A tyrosine set in a helix, with small nonpolar residues and glutamates along the turns that follow it, was the landmark of the site studied here on a bacterial YdhG-like domain-containing protein. The binder was a nanobody of 119 residues. All structures and outcomes came from computational assessment of the interface, and none from experiment.

Target sequence: MQNVNFSSVGEFLDYLPDNERKIVEILRHIVQDSIPDVKEKLSYNVPYFSRYYRICFIWPAAVPWGKVKLNGVQLGFCNGYLLQDEDDYLEKGNRKQVYSKTFHSVKEIDEALIRSFIYEAVAVDEALHQEKRKTKS

Starting nanobody: QVQLQESGGGLVQAGGSLRLSCAASGSTLRIYFMGWYRQAPGKLRELVAAIFLDGDEMYADSVKGRFTISRDNAKNTVYLQMNSLKAEDTAVYYCNALAYVGGKFGFYWGQGTQVTVSS

Folding the sequences together gives this model.
């Protein structure tokens, strides 16, 4: 963000160190395959994924997040507080809504578990959309 | 409140079939997602199959081609048809739903039903 500005997802990917790019590419594939009619846009120099609202994002450590020192690649859920996480798999820190998981290698990616969270996030996104239309009409 | 009532579990020989049912009830209930999770001893709970509001279905790779999820919207009931059962399918199966009730979203769980596959 401070000293970088990407004009495309391709430019963002080309910027990354190899280890982070490999993790990002796998997570990106899982997200795009799991979310029907997904829209991908850069926000804060990282990819965000949406249908009706923003659902999730992928934030590698190589892209600055203010003054926060990151290690690895985060998959963040924009409405993570609404997801089922009885085993405390997601990291919430001090944030009220955004929960995430940090991956340090491709080996750490459990695709079935990640897809489960993504499917729940898609269900939440649709539910929020439908209920806002009903209650505001 | 939301209540989820599972039925249809039991003991079955490998290669056999079972059909699980889960009926949801509650006042002012709107359901946006229903699914089945399972948990074997010493393992994490895993998503098995789900049906979205629009009718799209998903399945864990381990059950694709053997299990079928379906829904009866009039009864707020979801079914899991389990064919060609294997020993590794032995688990407690939990019904789960994303529901809007009392102005809030939440995921709700049934009490679970045991499925035991004998070899």
């Amino acid at each position: 963000m401070q000293n970088v500005n990407f004009s495309s997802v391709g430019e963002f990917l080309d910027y990354l160190p190899d280890n982070e790019r490999k993790i990002v590419e796998i997570l990106r594939h899982i997200v795009q395959d799991s979310i029907p009619d997904v829209k991908e846009k850069l926000s804060y120099n990282v990819p965000y994924f949406s249908r009706y609202y923003r659902i999730c994002f992928i934030w590698p450590a190589a892209v600055p997040w203010g003054k926060v020192k990151l290690n690895g690649v985060q998959l963040g859920f924009c409405n993570g507080y609404l997801l089922q996480d009885e085993d405390d798999y997601l990291e919430k820190g001090n944030r009220k809504q955004v929960y995430s998981k940090t991956f340090h290698s491709v080996k750490e990616i459990d695709e079935a578990l990640i897809r489960s969270f993504i499917y729940e996030a898609v269900a939440v996104d649709e539910a929020l959309h439908q209920e806002k239309r009903k209650t505001k009409s | 409140q939301v209540q989820l009532q599972e039925s249809g579990g039991g003991l079955v020989q490998a290669g056999g079939s079972l059909r699980l049912s889960c009926a949801a009830s509650g006042s002012t209930l709107r359901i946006y997602f229903m699914g089945w999770y399972r948990q074997a001893p010493g393992k994490l709970r895993e998503l098995v199959a789900a049906i979205f509001l629009d009718g799209d279905e998903m399945y864990a790779d381990s059950v694709k081609g053997r299990f079928t999820i379906s829904r009866d919207n009039a009864k707020n009931t979801v079914y899991l048809q389990m064919n060609s059962l294997k020993a590794e399918d032995t688990a407690v199966y939990y019904c789960n739903a994303l529901a809007y009730v009392g102005g809030k979203f939440g995921f709700y769980w049934g009490q679970g039903t045991q499925v035991t596959v004998s070899s």

Both chains were numbered sequentially, without an antibody numbering scheme. In the starting model, the nanobody's three CDR loops and part of its framework lay along the target's helical surface from Ser116 to Lys134, taking in that tyrosine, Tyr119, and reaching a loop around Gln84. Each step was compared with the reference, the best design up to that point. Below, substituted positions are always the binder's, and the residues they contact are the target's.

The first step, p.Phe105Tyr, was predicted to be, in short, much worse. Phe105 in CDR3 had rested against Ala127, Leu128 and Glu131, but the variant could not be placed reliably on the target. The added hydroxyl may have been hard to accommodate in this version of the interface, although no contacts were available to show it.

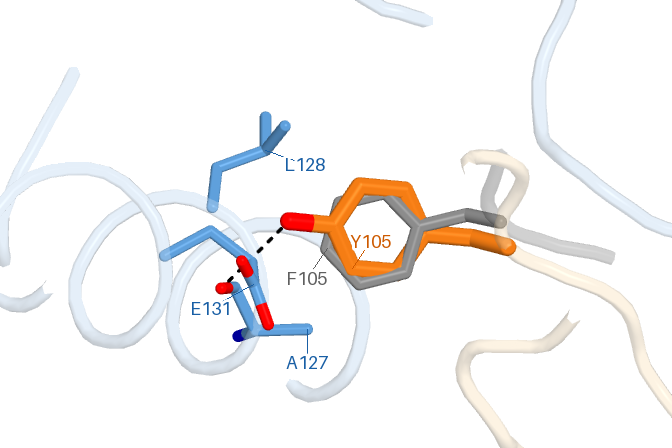
The p.Phe105Tyr substitution near Ala127, Leu128 and Glu131, with the old side chain gray, the new one orange and target residues blue. These views use one predicted model apiece and draw its polar contacts as dashes; the discussion ignores those that don't recur across predictions.

The combination p.Tyr32Leu + p.Leu53Ile + p.Phe105Tyr was predicted to make a far looser binder, again with no dependable model of the complex. Tyr32 in CDR1 had covered Ala127, Gln130 and Glu131, hydrogen bonding to the last, while Leu53 in CDR2 had touched Glu126 and Gln130. Since Tyr105 alone had produced a similar loss, little could be learned about the other two substitutions.

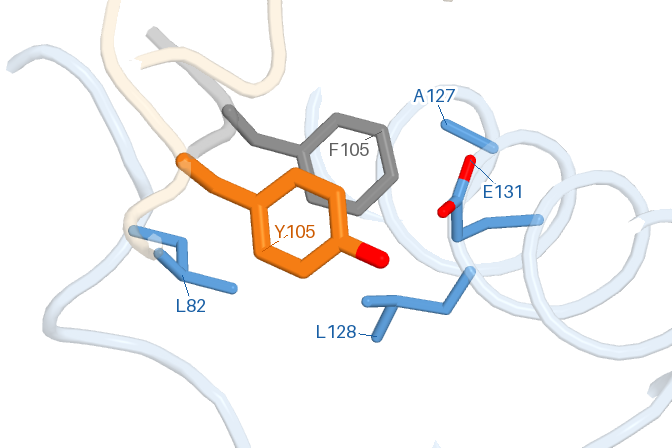
The p.Phe105Tyr substitution with target residues Leu82, Ala127, Leu128 and Glu131.

For p.Phe52Glu, the computed verdict was a large loss. The CDR2 phenylalanine had lain over Tyr119, Val122 and Ala123, and the variant's position on the target was uncertain. A carboxylate would probably pay heavily to shed its water on this nonpolar patch, particularly with Glu126 nearby.

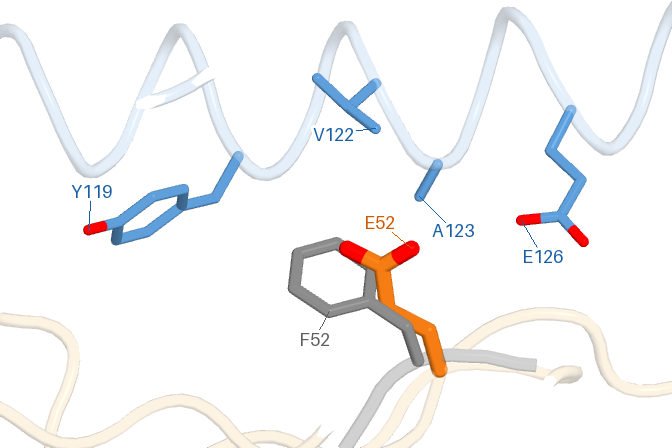
The p.Phe52Glu substitution with target residues Tyr119, Val122, Ala123 and Glu126.

With p.Phe107Asn, engagement of the target was expected to be severely impaired. Phe107 in CDR3 had spanned loop and helix, touching Gln84, Glu120 and Val124. No trustworthy arrangement emerged with asparagine, which was presumably too small and polar to fill that space.

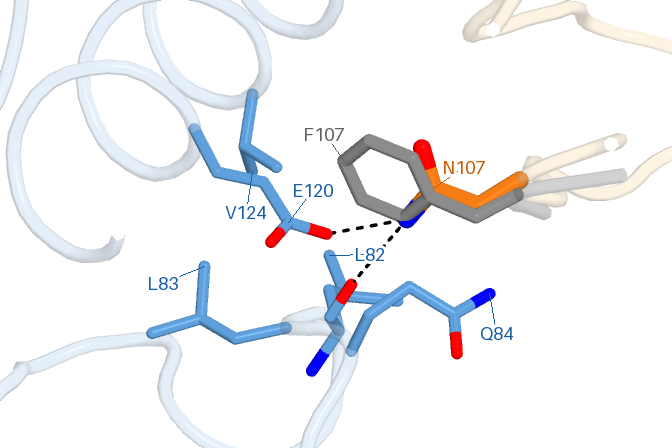
The p.Phe107Asn substitution with target residues Gln84, Glu120 and Val124.

The prediction for p.Phe105Leu could be summed up as much better. Leucine kept the contacts with Ala127 and Leu128 and exchanged Glu131 for Val124, so that its partners were all nonpolar. The branched side chain seemed to fit this patch more closely than the ring had. Elsewhere, the binder's Asp54 no longer sat close to the like charge of Glu126, which may also have helped. This design became the reference.

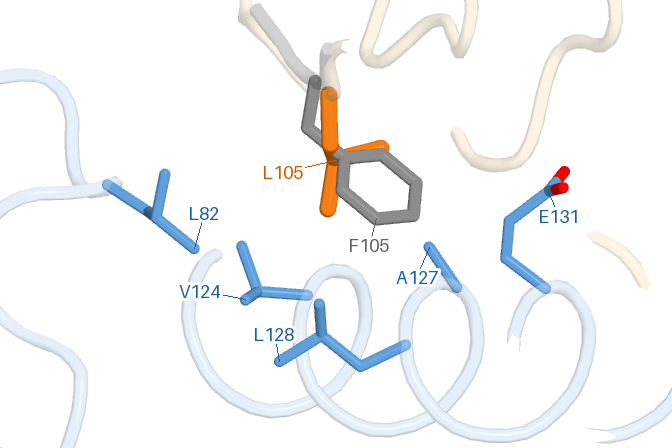
The p.Phe105Leu substitution with target residues Val124, Ala127, Leu128 and Glu131.

Relative to the new reference, p.Leu98Lys was expected to loosen binding greatly. Leu98 in CDR3 had sat on Ala123 and Val124, and the lysine variant yielded no credible complex. Despite the many glutamates in the helix, this spot was nonpolar, and burying a charge there was probably costly.

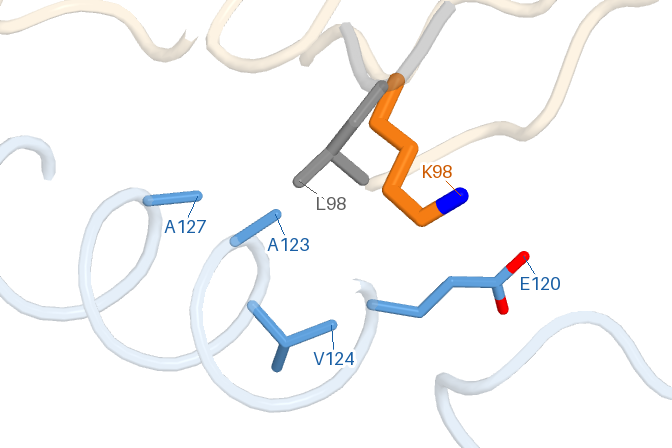
The p.Leu98Lys substitution with target residues Glu120, Ala123, Val124 and Ala127.

Assessment of p.Tyr32Asn + p.Tyr100Leu + p.Leu105Ile returned a large predicted loss. Asn32 reached only Ala127, giving up Gln130 and the hydrogen bond to Glu131. In CDR3, Leu100 touched Glu131 as the tyrosine had, whereas Ile105 lost Val124. The binder's Leu53 also left Glu126, and Asp54 moved back toward that charge. Thinner coverage of the helix was a plausible cause, but no single substitution could be blamed.

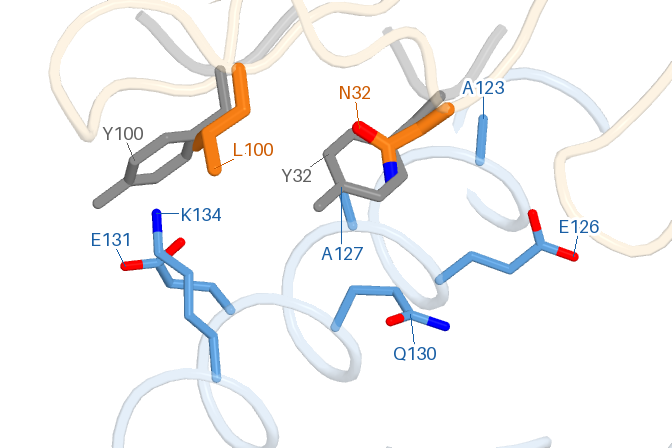
The p.Tyr32Asn and p.Tyr100Leu substitutions with target residues Ala127, Gln130 and Glu131.

If the binder took on p.Tyr32His, its engagement was predicted to be impaired. Histidine retained Ala127 and the hydrogen bond to Glu131 but fell short of Gln130. Once more, Asp54 replaced Leu53 as the binder's neighbour of Glu126. The hydrogen bond alone was apparently insufficient, suggesting that the reach of the tyrosine also mattered.

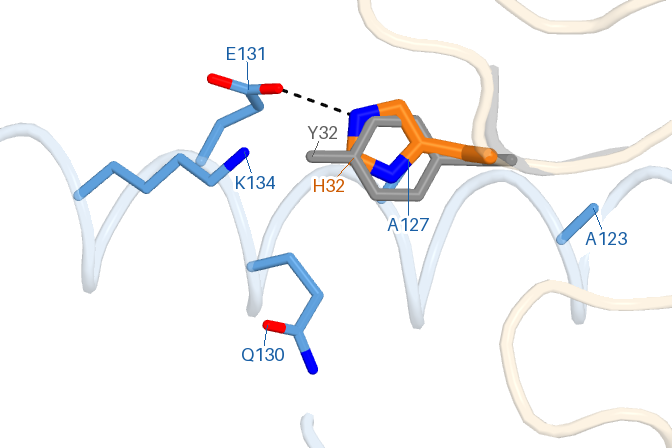
The p.Tyr32His substitution with target residues Ala127, Gln130 and Glu131.

Put briefly, p.Asn96Tyr + p.Leu98Val + p.Tyr100Ile was predicted to be far worse. These CDR3 positions had supplied, respectively, a hydrogen bond to Gln84, cover for Ala123 and Val124, and contact with Glu131. The variant had no well-defined placement, so crowding at 96 could not be distinguished from lost surface at 98 or 100.

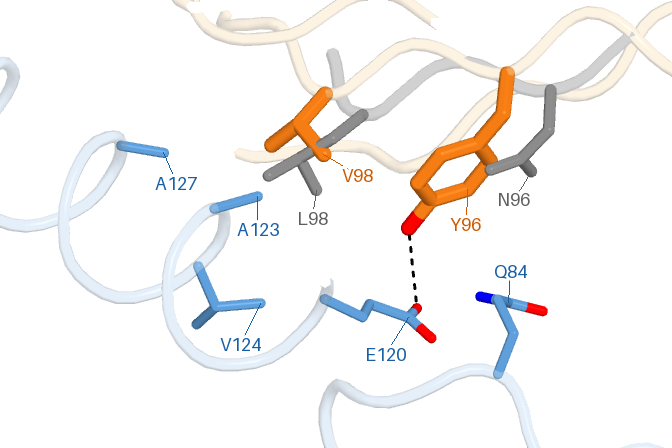
The p.Leu98Val and p.Asn96Tyr substitutions with target residues Gln84, Glu120, Ala123 and Val124.

The substitution p.Phe107Gln gave what was modelled as a much looser binder. Although longer than asparagine, glutamine likewise left the complex unresolved. A flexible amide was seemingly a poor replacement for the broad ring against Gln84, Glu120 and Val124.

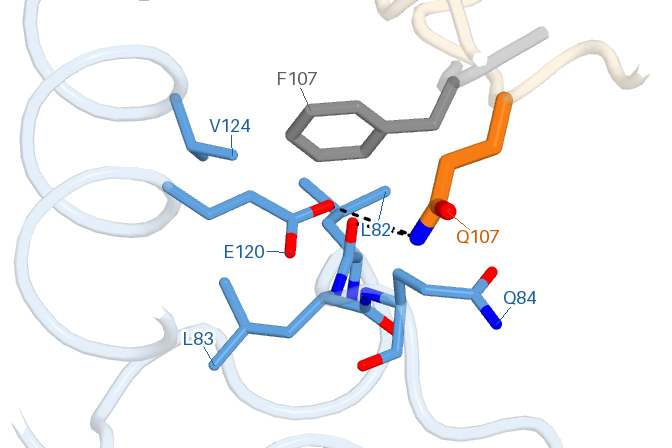
The p.Phe107Gln substitution with target residues Leu82, Gln84, Glu120 and Val124.

The computed verdict on p.Asp56Thr was neutral. Neither residue made a persistent contact with the target from this CDR2 position, consistent with the indifference to losing the charge. Aspartate was retained.

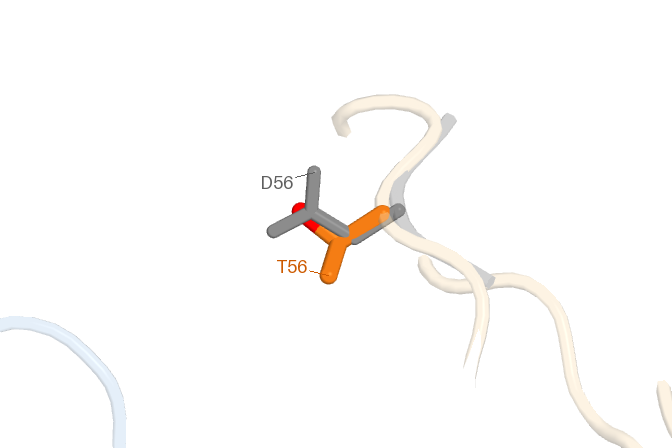
The p.Asp56Thr substitution, with no target residue close enough to be drawn.

On introducing p.Phe107Trp, engagement was predicted to be enhanced. Tryptophan stayed against Gln84 and Glu120 and added a hydrogen bond to the backbone of Leu82, although it lost Val124 and the binder's Leu105 slipped off Leu128. The indole probably succeeded by offering a broad aromatic face and a hydrogen bond donor together, which neither phenylalanine nor the amides could do. The substitution was carried forward.

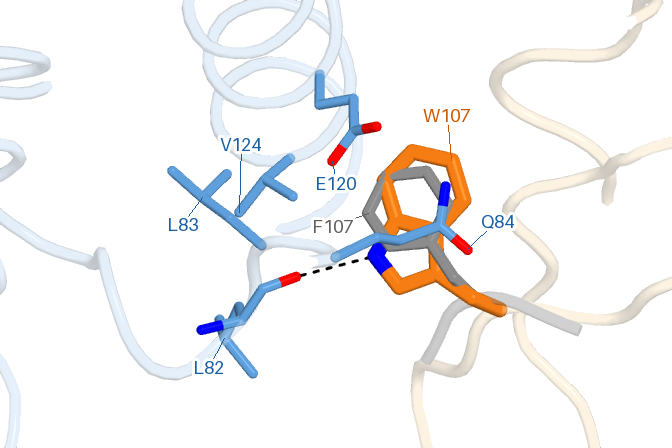
The p.Phe107Trp substitution with target residues Leu82, Gln84, Glu120 and Val124.

In a word, the prediction for p.Phe33Ser + p.Phe52Leu + p.Asp54Glu was better. In CDR1, Phe33 had touched Tyr119 and Ala123, whereas serine stayed with Tyr119 and hydrogen bonded to it. Leu52 kept Val122 and Ala123 but released Tyr119, which the binder's Ala50 now touched.

Asp54 had lacked a steady partner, but the longer Glu54 formed a salt bridge with Arg51 and hydrogen bonds to the target's Tyr52 and Gln130, despite lying near the charge of Glu126. The backbone at binder positions 53 and 54 also hydrogen bonded to Glu126, and Asp56 reached Pro36. Removing two rings may have let CDR2 settle closer, but the credit could not be divided. All three substitutions entered the reference.

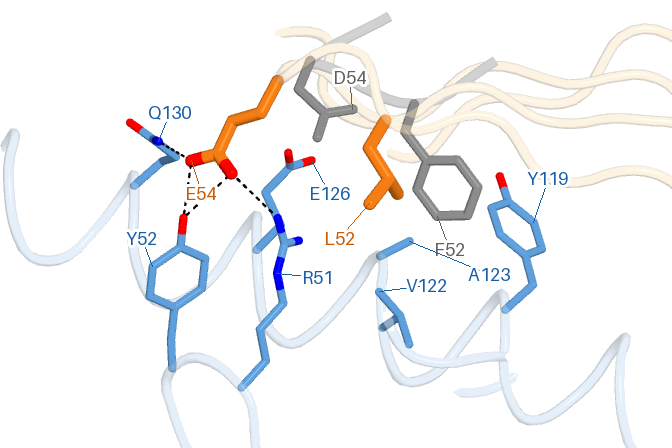
The p.Phe52Leu and p.Asp54Glu substitutions with target residues Arg51, Tyr52, Val122, Ala123 and Glu126.

Against that reference, p.Ser33Asp + p.Glu54Gln + p.Leu105Tyr was expected to bind far more loosely. Asp33 kept the hydrogen bond to Tyr119 and added Ala123. Gln54 held its hydrogen bonds to the target's Tyr52 and Glu126 but lost the Arg51 salt bridge and the bond to Gln130. Tyr105 touched Ala127, Leu128 and Glu131, while the binder's Trp107 withdrew from Tyr119 and Ala123, which it had reached in the reference. The weakened network at 54 and the new charge at 33, facing an acidic helix, were both possible causes.

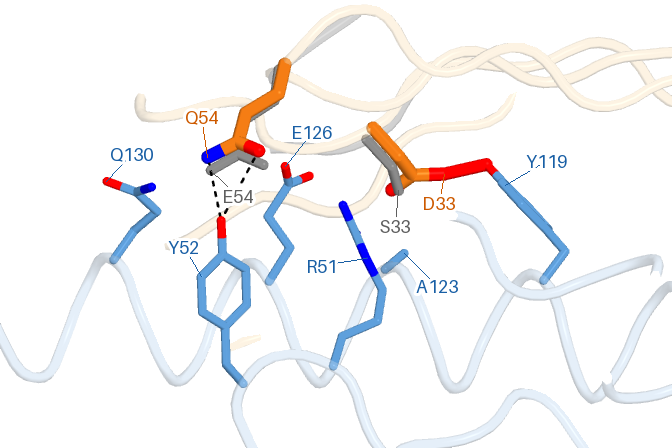
The p.Glu54Gln and p.Ser33Asp substitutions with target residues Arg51, Tyr52, Tyr119 and Gln130.

Evaluation of p.Ala50Met gave a neutral prediction. Methionine extended this CDR2 position's contact from Tyr119 to Glu120, and the binder's Tyr37 gained a hydrogen bond to Gln84. However, Ser33 lost its hold on Tyr119, Glu54 lost its salt bridge, and Asp56 approached the target's Asp37. Gains and losses appeared to cancel, and alanine stayed.

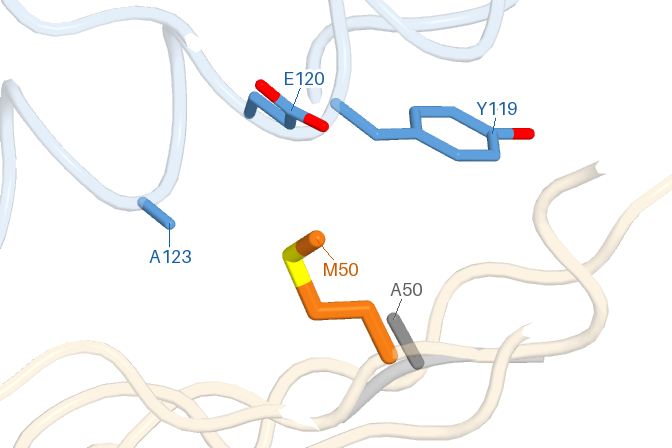
The p.Ala50Met substitution with target residues Tyr119, Glu120 and Ala123.

With p.Trp107Tyr in place, the binder's modelled engagement was impaired. Tyrosine kept Gln84 and Glu120 but hydrogen bonded to the backbone of Glu120 instead of Leu82, and it missed Tyr119 and Ala123. An aromatic donor was thus not enough, and the size and geometry of the indole probably counted.

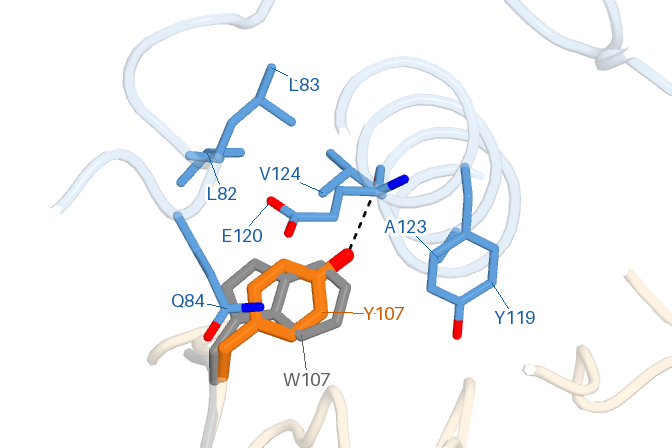
The p.Trp107Tyr substitution with target residues Leu82, Gln84, Tyr119, Glu120 and Ala123.

One word also covered the prediction for p.Leu52Ile: neutral. Isoleucine added Tyr119 and Glu126 to the contacts with Val122 and Ala123, and the framework's Trp109 gained a hydrogen bond to Glu86. Meanwhile, Leu53 lost its backbone bond to Glu126, and Glu54 its salt bridge and its bond to the target's Tyr52. Wider packing seemingly offset the polar losses, and leucine was kept.

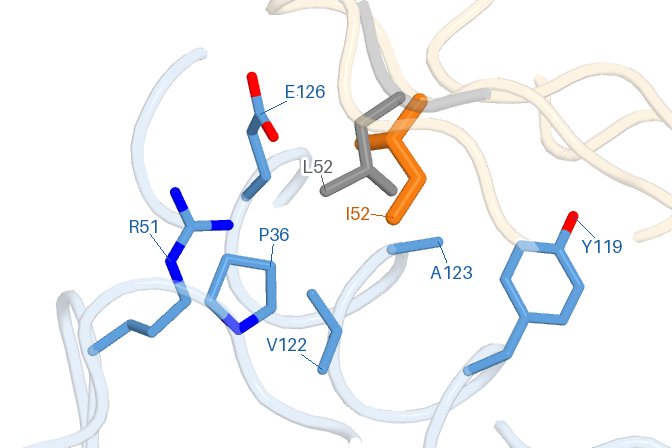
The p.Leu52Ile substitution with target residues Tyr119, Val122, Ala123 and Glu126.

On its own, p.Leu105Tyr was predicted to make the binder neither tighter nor looser, and the reference stood. Tyrosine retained Ala127 and Leu128 and added Leu82 and Glu131. The residue that had been so damaging in the starting design was therefore tolerated here, perhaps because the intervening substitutions had shifted or steadied the complex, though the contacts did not settle why. The result also pointed to positions 33 and 54, singly or in combination, as the likelier source of the loss with p.Ser33Asp + p.Glu54Gln + p.Leu105Tyr.

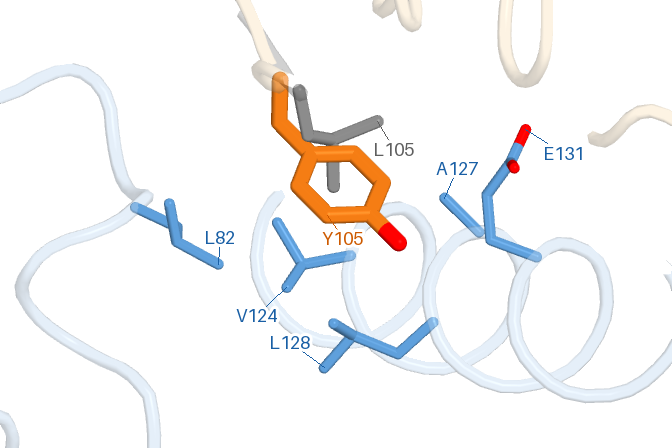
The p.Leu105Tyr substitution with target residues Leu82, Ala127, Leu128 and Glu131.

The best design overall carried p.Phe33Ser + p.Phe52Leu + p.Asp54Glu + p.Phe105Leu + p.Phe107Trp. It was predicted to be far better than the starting nanobody, and its interface was modelled with confidence.

Final nanobody: QVQLQESGGGLVQAGGSLRLSCAASGSTLRIYSMGWYRQAPGKLRELVAAILLEGDEMYADSVKGRFTISRDNAKNTVYLQMNSLKAEDTAVYYCNALAYVGGKLGWYWGQGTQVTVSS

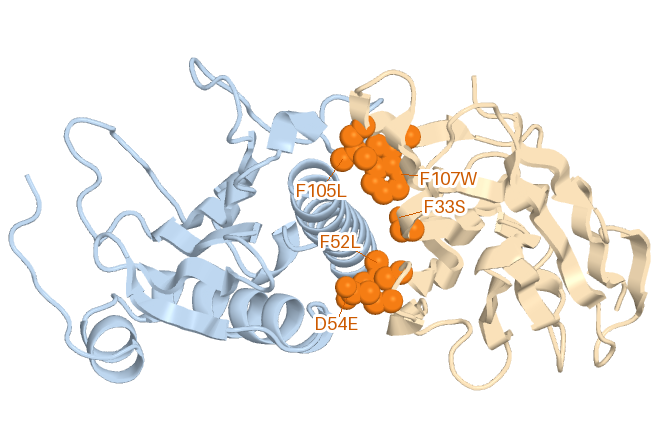
The whole final complex, with the target pale blue, the binder pale orange and side chains that differ from the start shown as orange spheres.

Taken together, the predictions favored nonpolar side chains along the target's helix from Val122 to Leu128: leucine or isoleucine at binder position 52, leucine at 98, and leucine at 105, where tyrosine was acceptable only in the later background. Between that helix and the Leu82 to Gln84 loop, they favored tryptophan at 107 for its breadth and its backbone hydrogen bond. Polar partners were preferred around this core, with tyrosine at 32 reaching Gln130 and Glu131. Serine at 33 facing Tyr119 and glutamate at 54 facing Arg51 and the target's Tyr52 were supported only as a set with Leu52, and the salt bridge could be lost without net cost when other contacts grew.

The predictions argued against charges at 52 or 98, amides or tyrosine in place of Trp107, and smaller residues at 32. Extra bulk at 50 brought no net benefit, and a new contact was generally worth having only if the neighbouring loops kept theirs.